# Substitutions in a nanobody against a NUDIX hydrolase

Our starting design is a nanobody that sits against a NUDIX hydrolase from Actinomycetes using all three CDR loops, with CDR3 making most of the contact. Every structure and outcome here is computed, and none has been checked by experiment.

The starting nanobody: QVQLVESGGGLVQAGGSLRLSCAASGFTKKIRRMWWYRQAPGKEREWVAAILASSGDTWYADSVKGRFTISRDNAKNTVYLQMNSLKPEDTAVYYCNVKTKLYSGIYDSYWGQGTQVTVSA

The target: MGYVGSDLWELRQLVGHRLLALPGAQVIVLDSEGNALFQRRVDTGLWEIPAGSCEPGSSFAQTAVIELIEETGLSVDERDLEPFACLSAAEHHILEYPNGDRVHAFAMCFVVHTWTGSLRAEADEVVEFRWAPLIAPPSPTHGPTLEVLRLFDAYAASGRFQAG

This is the structural model for those sequences.
Amino acid sequence: MGYVGSDLWELRQLVGHRLLALPGAQVIVLDSEGNALFQRRVDTGLWEIPAGSCEPGSSFAQTAVIELIEETGLSVDERDLEPFACLSAAEHHILEYPNGDRVHAFAMCFVVHTWTGSLRAEADEVVEFRWAPLIAPPSPTHGPTLEVLRLFDAYAASGRFQAG
Amino acid sequence: QVQLVESGGGLVQAGGSLRLSCAASGFTKKIRRMWWYRQAPGKEREWVAAILASSGDTWYADSVKGRFTISRDNAKNTVYLQMNSLKPEDTAVYYCNVKTKLYSGIYDSYWGQGTQVTVSA
């Protein structure tokens, strides 16, 4: 159950735990050594890349910038974000939350090679960060993140935007 | 109980200024985003300005860019909207919206009751 008086609480009073479709963005931050930035979630204990849902008033690219700043402290220029995939297939991107709510996420995936700022964990969200090769992500890894990494590999090999 | 209380609205002549405030209370989760929306009679509610609680970064709708400034006072859990060079088309009920993160990628939004701004020609 959500909080009394919130938009989510009001919507869930109308629809219960029914599956909702939500747009989002995810970001691979990739350094010159080929290591990507991973974060370990407080709530799941799983490793993932920075990500979040889009809100009214934000584009996919703006969402990526905002989520990256909030979760990691890293600032990027929207122009430096390179879209490489969309992860949307239901078999890969249905998320369940502890309260029983379910979301089918439609995520635009970006890679970025240029940033400023220093890593800063948002303490109630991220336990720690790790730079790791894309081929050896930290374990245990959030399942949808593994699929994003597979799509990036296909993008890197072909130069073609991936629809997953 | 979560409450958002807007104040500072009123009647002002075109070219004038107003400063809106939104005081937030009763939150048990960290406030992540503080946004202002407005709704003119007969129109859909539209986004005006946003500020991130953590970084202080701001964004504005094109229609208000350069005229409005959003700011916050974290000690008071209050967000402000300084509105300068007001135009008749800025006439609307202005709503404070505060967002908290429920789960990764999912936000909860909370709305104030609104404060009327009327800009006369």

Numbering runs sequentially along each chain, with no antibody scheme. Notice how acidic the site is. The nanobody's K30, R32, R33, K99 and K101 form salt bridges across the target's E55, E67, E70, E71, E122, D124 and E125. CDR2 rests on the target helix around I66, while the end of CDR3 follows the target's N-terminal stretch, from Y3 to L8. Each step is compared with the parent, meaning the best design so far.

## Step 1: T28F and K101R

We begin with T28F in CDR1 and K101R in CDR3, and the calculation is essentially indifferent. Either residue at 28 only grazes target Y3. K101 pairs with target E67, E71 and E125, whereas arginine keeps only the E71 bridge and approaches the positive target R41. The contacts don't explain why this costs so little. The starting design remains the parent.

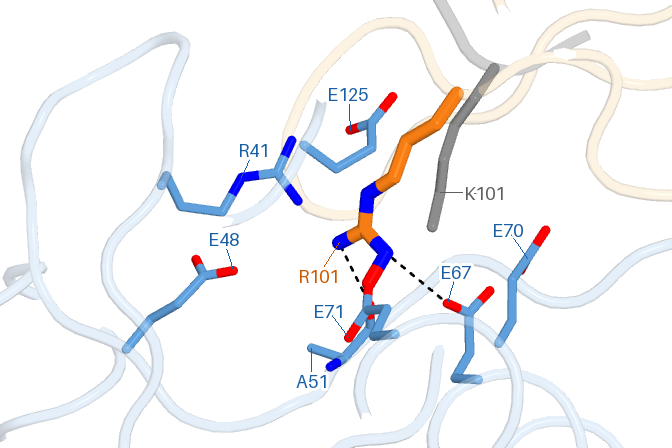
K101R near target R41, E67, E71 and E125, with the old side chain gray, the new one orange and target residues blue. The close-ups each come from a single predicted structure, whose polar contacts are dashed; some don't hold up in repeat predictions, and the text doesn't count them.

## Step 2: G105S and Y107I

G105S and Y107I, both in CDR3, are strongly favored by the calculation. Serine preserves glycine's backbone-to-backbone hydrogen bond with target S53. Isoleucine gives up tyrosine's hydrogen bonds to target E67 and E70, still lies against E55, and adds a backbone hydrogen bond to S53.

Elsewhere, nanobody R33, L52 and I106 gain packing against target I66, I69 and L22, respectively. Perhaps a smaller residue at 107 lets the loops settle closer, though we cannot divide the credit. Both substitutions go into the new parent.

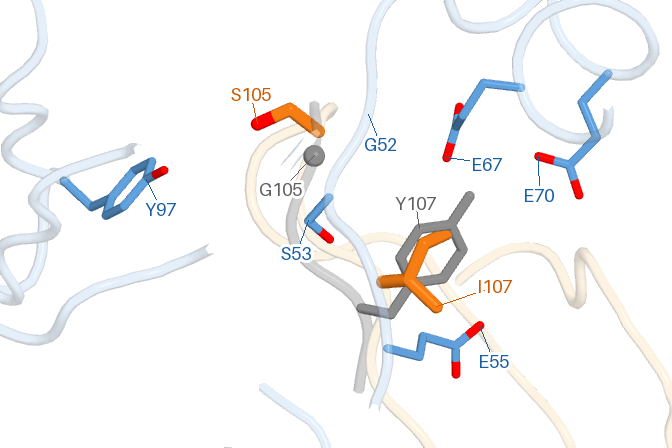
G105S and Y107I beside target S53, E55, E67 and E70.

## Step 3: T28I and I107R

The calculation strongly disfavors T28I with I107R. In the parent, T28 has no lasting contact, while I107 meets target S53 and E55. The variant cannot be placed reliably, so we have no new contacts to read. Arginine might seem suited to an acidic site, but it may crowd the nanobody's own positive residues. We keep the parent.

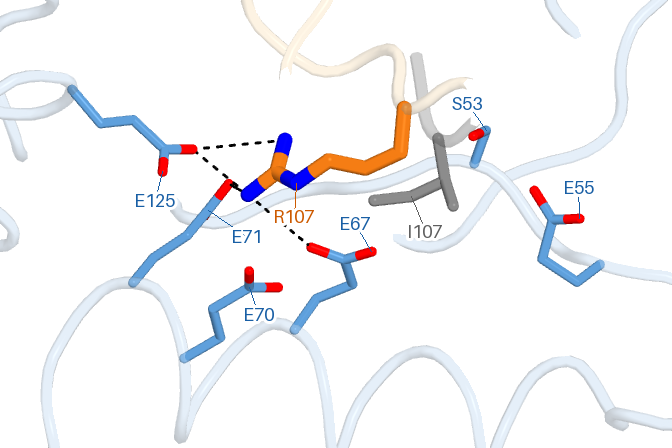
I107R among target S53, E55, E67 and E70.

## Step 4: K99D and T100S

Next come K99D and T100S in CDR3, a pair that is heavily disfavored and is dropped. The parent's K99 forms a salt bridge with target E55, and T100 has no regular partner. No dependable complex emerges for the variant. Repulsion between aspartate and E55 is the likely culprit, although it is not tested alone.

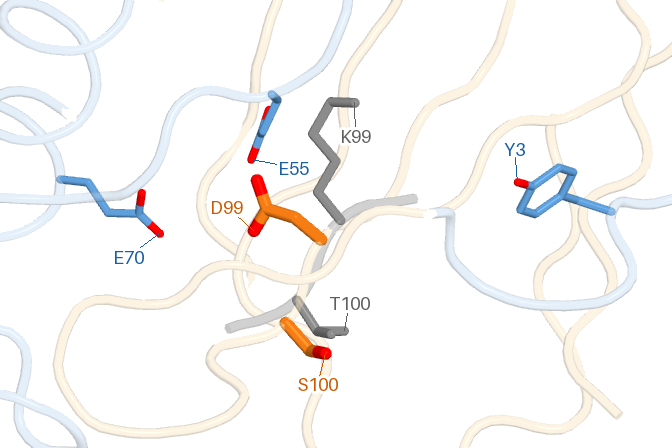
K99D and T100S with target Y3, E55 and E70.

## Step 5: I107L and D108W

I107L with D108W is also strongly disfavored, so the parent stays. D108 hydrogen-bonds to target S6 and the backbone of L8, a job well suited to a small carboxylate at the start of a helix. Bulky tryptophan probably cannot take over, and leucine changes the shape presented to target E55. The variant's placement is too uncertain to check either idea.

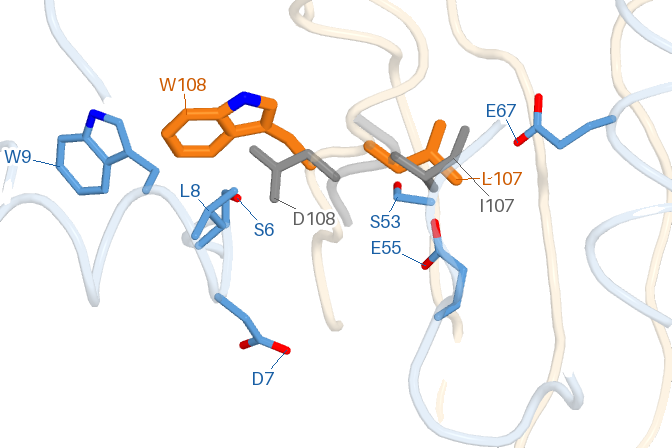
I107L and D108W near target S6, L8, S53 and E55.

## Step 6: S54T and Y110D

Combine S54T in CDR2 with Y110D in CDR3, and the calculation disfavors the result by a wide margin. S54 only brushes target R120 and E122, but Y110 lies across target Y3, G5 and S6. The variant finds no convincing position, plausibly because a short acid cannot replace that broad ring. Neither substitution is kept.

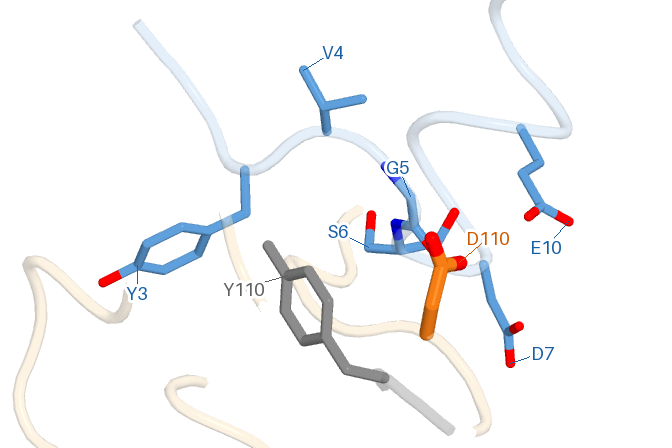
Y110D, laid onto the parent's pose, beside target Y3, G5, S6 and D7.

## Step 7: F27Q and S109G

F27Q in CDR1 and S109G in CDR3 are sharply disfavored, and we leave them behind. S109 pairs its backbone with that of target D7 and hydrogen-bonds to target E55, while F27 makes no consistent contact. Glycine may loosen CDR3, and losing phenylalanine may unsettle CDR1, but without a trustworthy model of the variant these are guesses.

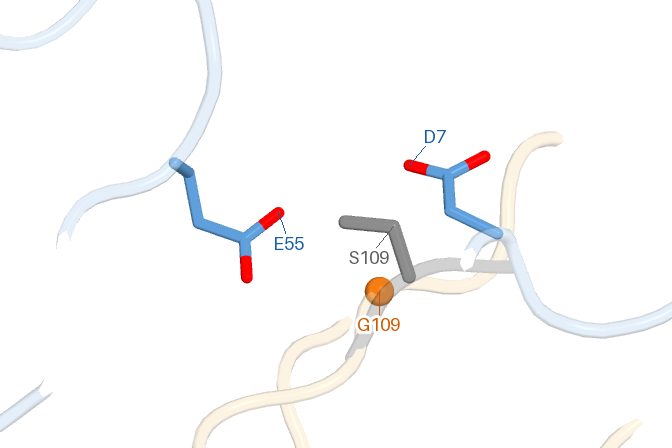
S109G with target D7 and E55.

## Step 8: D57E and K99R

D57E in CDR2 and K99R in CDR3 are strongly disfavored by the calculation. D57 rests on target I69, whereas glutamate only skims I69 and S75. Arginine retains the salt bridge to target E55, and nanobody S109 even gains a hydrogen bond to target D7. These modest changes don't account for so large a drop. The parent stands.

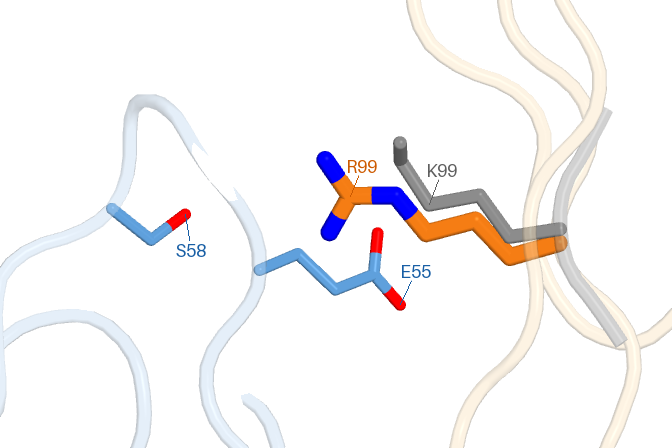
K99R next to target E55 and S58.

## Step 9: L52Y and Y110F

With L52Y and Y110F, the design is heavily disfavored and is set aside. L52 fits against target I69 and E70, where tyrosine may be too large. Phenylalanine at 110 keeps the ring that covers target Y3, G5 and S6 but lacks the hydroxyl. No reliable arrangement is found, and either substitution could be responsible.

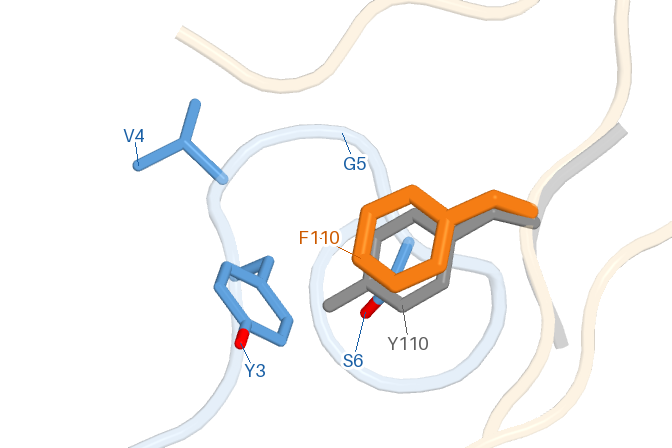
Y110F alongside target Y3, V4, G5 and S6.

## Step 10: K29V and L102V

K29V in CDR1 and L102V in CDR3 are neither favored nor disfavored to any real degree. V29 leans on target Y3, which lysine hardly reaches, and position 102 trades a glancing touch on target L8 for packing against M1. These positions appear tolerant, but the added contact brings no advantage, so the parent is unchanged.

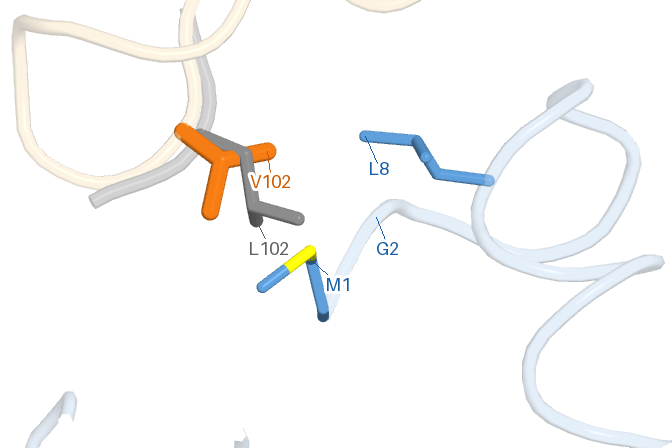
L102V near target M1, G2 and L8.

## Step 11: R33K and I106L

The calculation strongly disfavors R33K in CDR1 together with I106L in CDR3. R33 bridges to target E55, E67 and E70, while lysine loses E55 along with the packing on target I66. Arginine's broad guanidinium group probably spans these acids better. Meanwhile, leucine at 106 keeps target Y97 but shifts from L22 to L8, and nanobody Y103 and Y110 lose contacts with target N99 and Y3, respectively. We keep neither substitution.

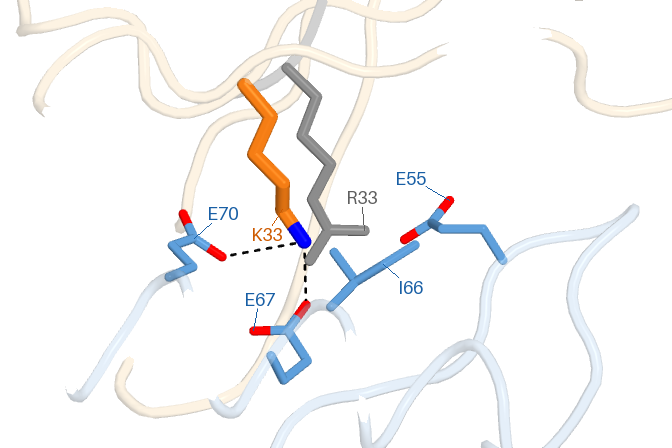
R33K among target E55, I66, E67 and E70.

## Step 12: I106V and Y110L

I106V plus Y110L is disfavored, and the parent holds. Valine touches target L22 and Y97 just as isoleucine does, but leucine at 110 keeps only target G5 and S6, letting go of Y3. The missing aromatic contact is a plausible cause, and new packing by nanobody R32 and L102 does not rescue the pair.

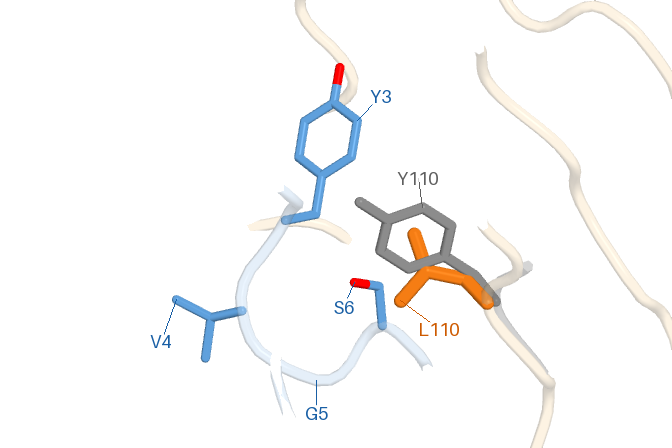
Y110L beside target Y3, V4, G5 and S6.

## Step 13: K29D and I107Y

Now take K29D with I107Y, which the calculation strongly disfavors. In the parent, K29 scarcely meets target Y3 and I107 sits by target S53 and E55; the variant has no credible placement. Tyrosine is accommodated at 107 in the starting design, so the trouble may lie in combining it with S105, or in adding an acid near an acidic target. We stay with the parent.

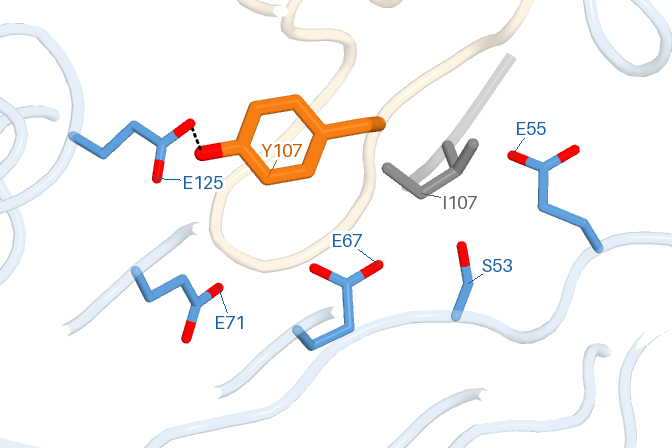
I107Y with target S53, E55, E67 and E71.

## Step 14: D57E and S109T

D57E and S109T together are disfavored and go no further. This time glutamate stays against target I69, but nanobody W59 loses its contact there. Threonine keeps the backbone pairing with target D7 and packs against it, yet lacks serine's hydrogen bond to target E55. Either loss could matter.

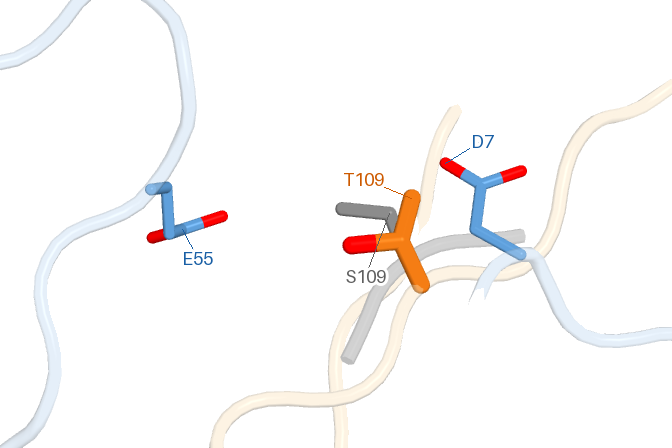
S109T near target D7 and E55.

## Step 15: R32K and I106Y

R32K with I106Y is favored by the calculation. Lysine keeps arginine's salt bridges to target E122, D124 and E125 and adds packing against E70. Tyrosine holds on to target L22 and exchanges Y97 for L8, so its ring meets both leucines.

Nanobody K30 also gains packing on target D124, while R33 loses packing on target I66 and E70, and Y103 loses a hydrogen bond to target N99. With such a mixed exchange, we cannot credit either substitution alone. Both are carried into the new parent.

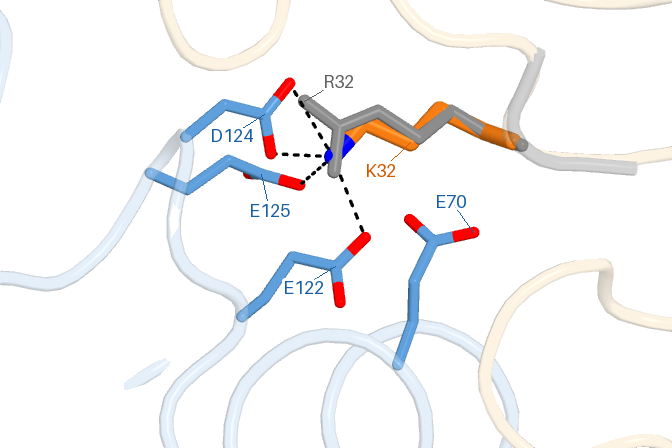
R32K among target E70, E122, D124 and E125.

## Step 16: K32A and Y106F

Against this parent, K32A and Y106F are strongly disfavored. Alanine forfeits the salt bridges to target E122, D124 and E125 and barely reaches E70. Phenylalanine leaves target L8 and L22, only grazing S53 and Y97. Lost charge is an appealing explanation, but the tyrosine hydroxyl may matter too. K32 and Y106 remain.

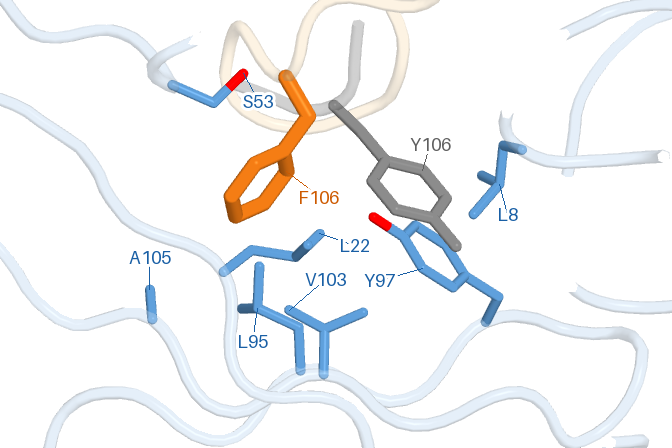
Y106F with target L8, L22, S53 and Y97.

## Step 17: R33Q and D108E

The calculation disfavors R33Q with D108E. Glutamine turns the salt bridges with target E67 and E70 into hydrogen bonds and loses E55. The longer acid at 108 merely rests on target S6, without aspartate's hydrogen bonds to S6 and the L8 backbone. Nanobody Y110 also loses target Y3, and new contacts from the nanobody's Q1 and V2 apparently do not compensate. The parent is retained.

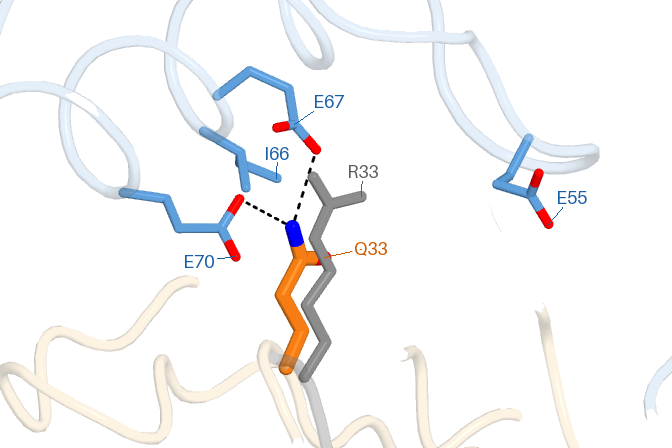
R33Q beside target E55, I66, E67 and E70.

## What this target wants from a binder

The best design overall comes from step 15 and carries R32K, G105S, I106Y and Y107I. The calculation strongly favors it over the start, although its predicted interface is only moderately confident.

Its sequence: QVQLVESGGGLVQAGGSLRLSCAASGFTKKIKRMWWYRQAPGKEREWVAAILASSGDTWYADSVKGRFTISRDNAKNTVYLQMNSLKPEDTAVYYCNVKTKLYSSYIDSYWGQGTQVTVSA

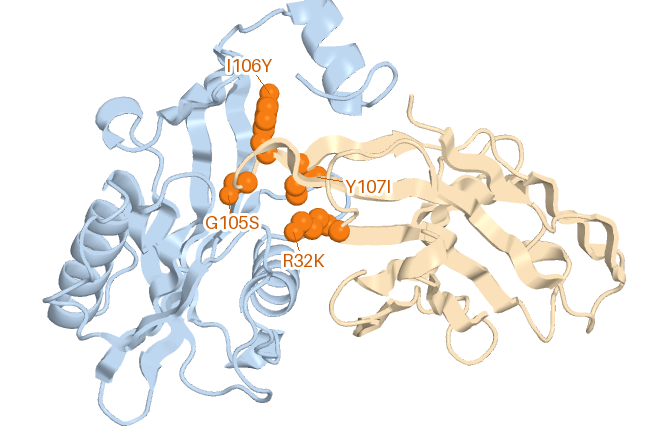
The whole final complex, with the target pale blue, the nanobody pale orange and side chains that differ from the start as orange spheres.

The predictions favor positive side chains facing the target's acids. Nanobody K30 and K32 serve the target loop from E122 to E125, R33 spans target E55, E67 and E70, K99 pairs with E55, and K101 reaches E67, E70, E71 and E125. Shape seems to count as well as charge: the favored design has arginine at 33 but lysine at 32 and 99.

In CDR3, they favor serine at 105 combined with isoleucine at 107, near target S53 and E55, and tyrosine at 106 against target L8 and L22. The short, polar D108 and S109 and the aromatic Y110 hold the target's N-terminal stretch. In CDR2, hydrophobic L52 and W59 cover target I66 and I69.

Because the substitutions come in pairs, these single-position preferences are inferences. Nanobody positions 28, 29 and 102 appear to allow some variation, and 101 tolerates arginine. The predictions argue against removing or reversing the positive charges at 32, 33 and 99, adding bulk at 52, 107 or 108, or giving up the ring at 110. They also caution against assuming that a chemically similar side chain is a harmless replacement.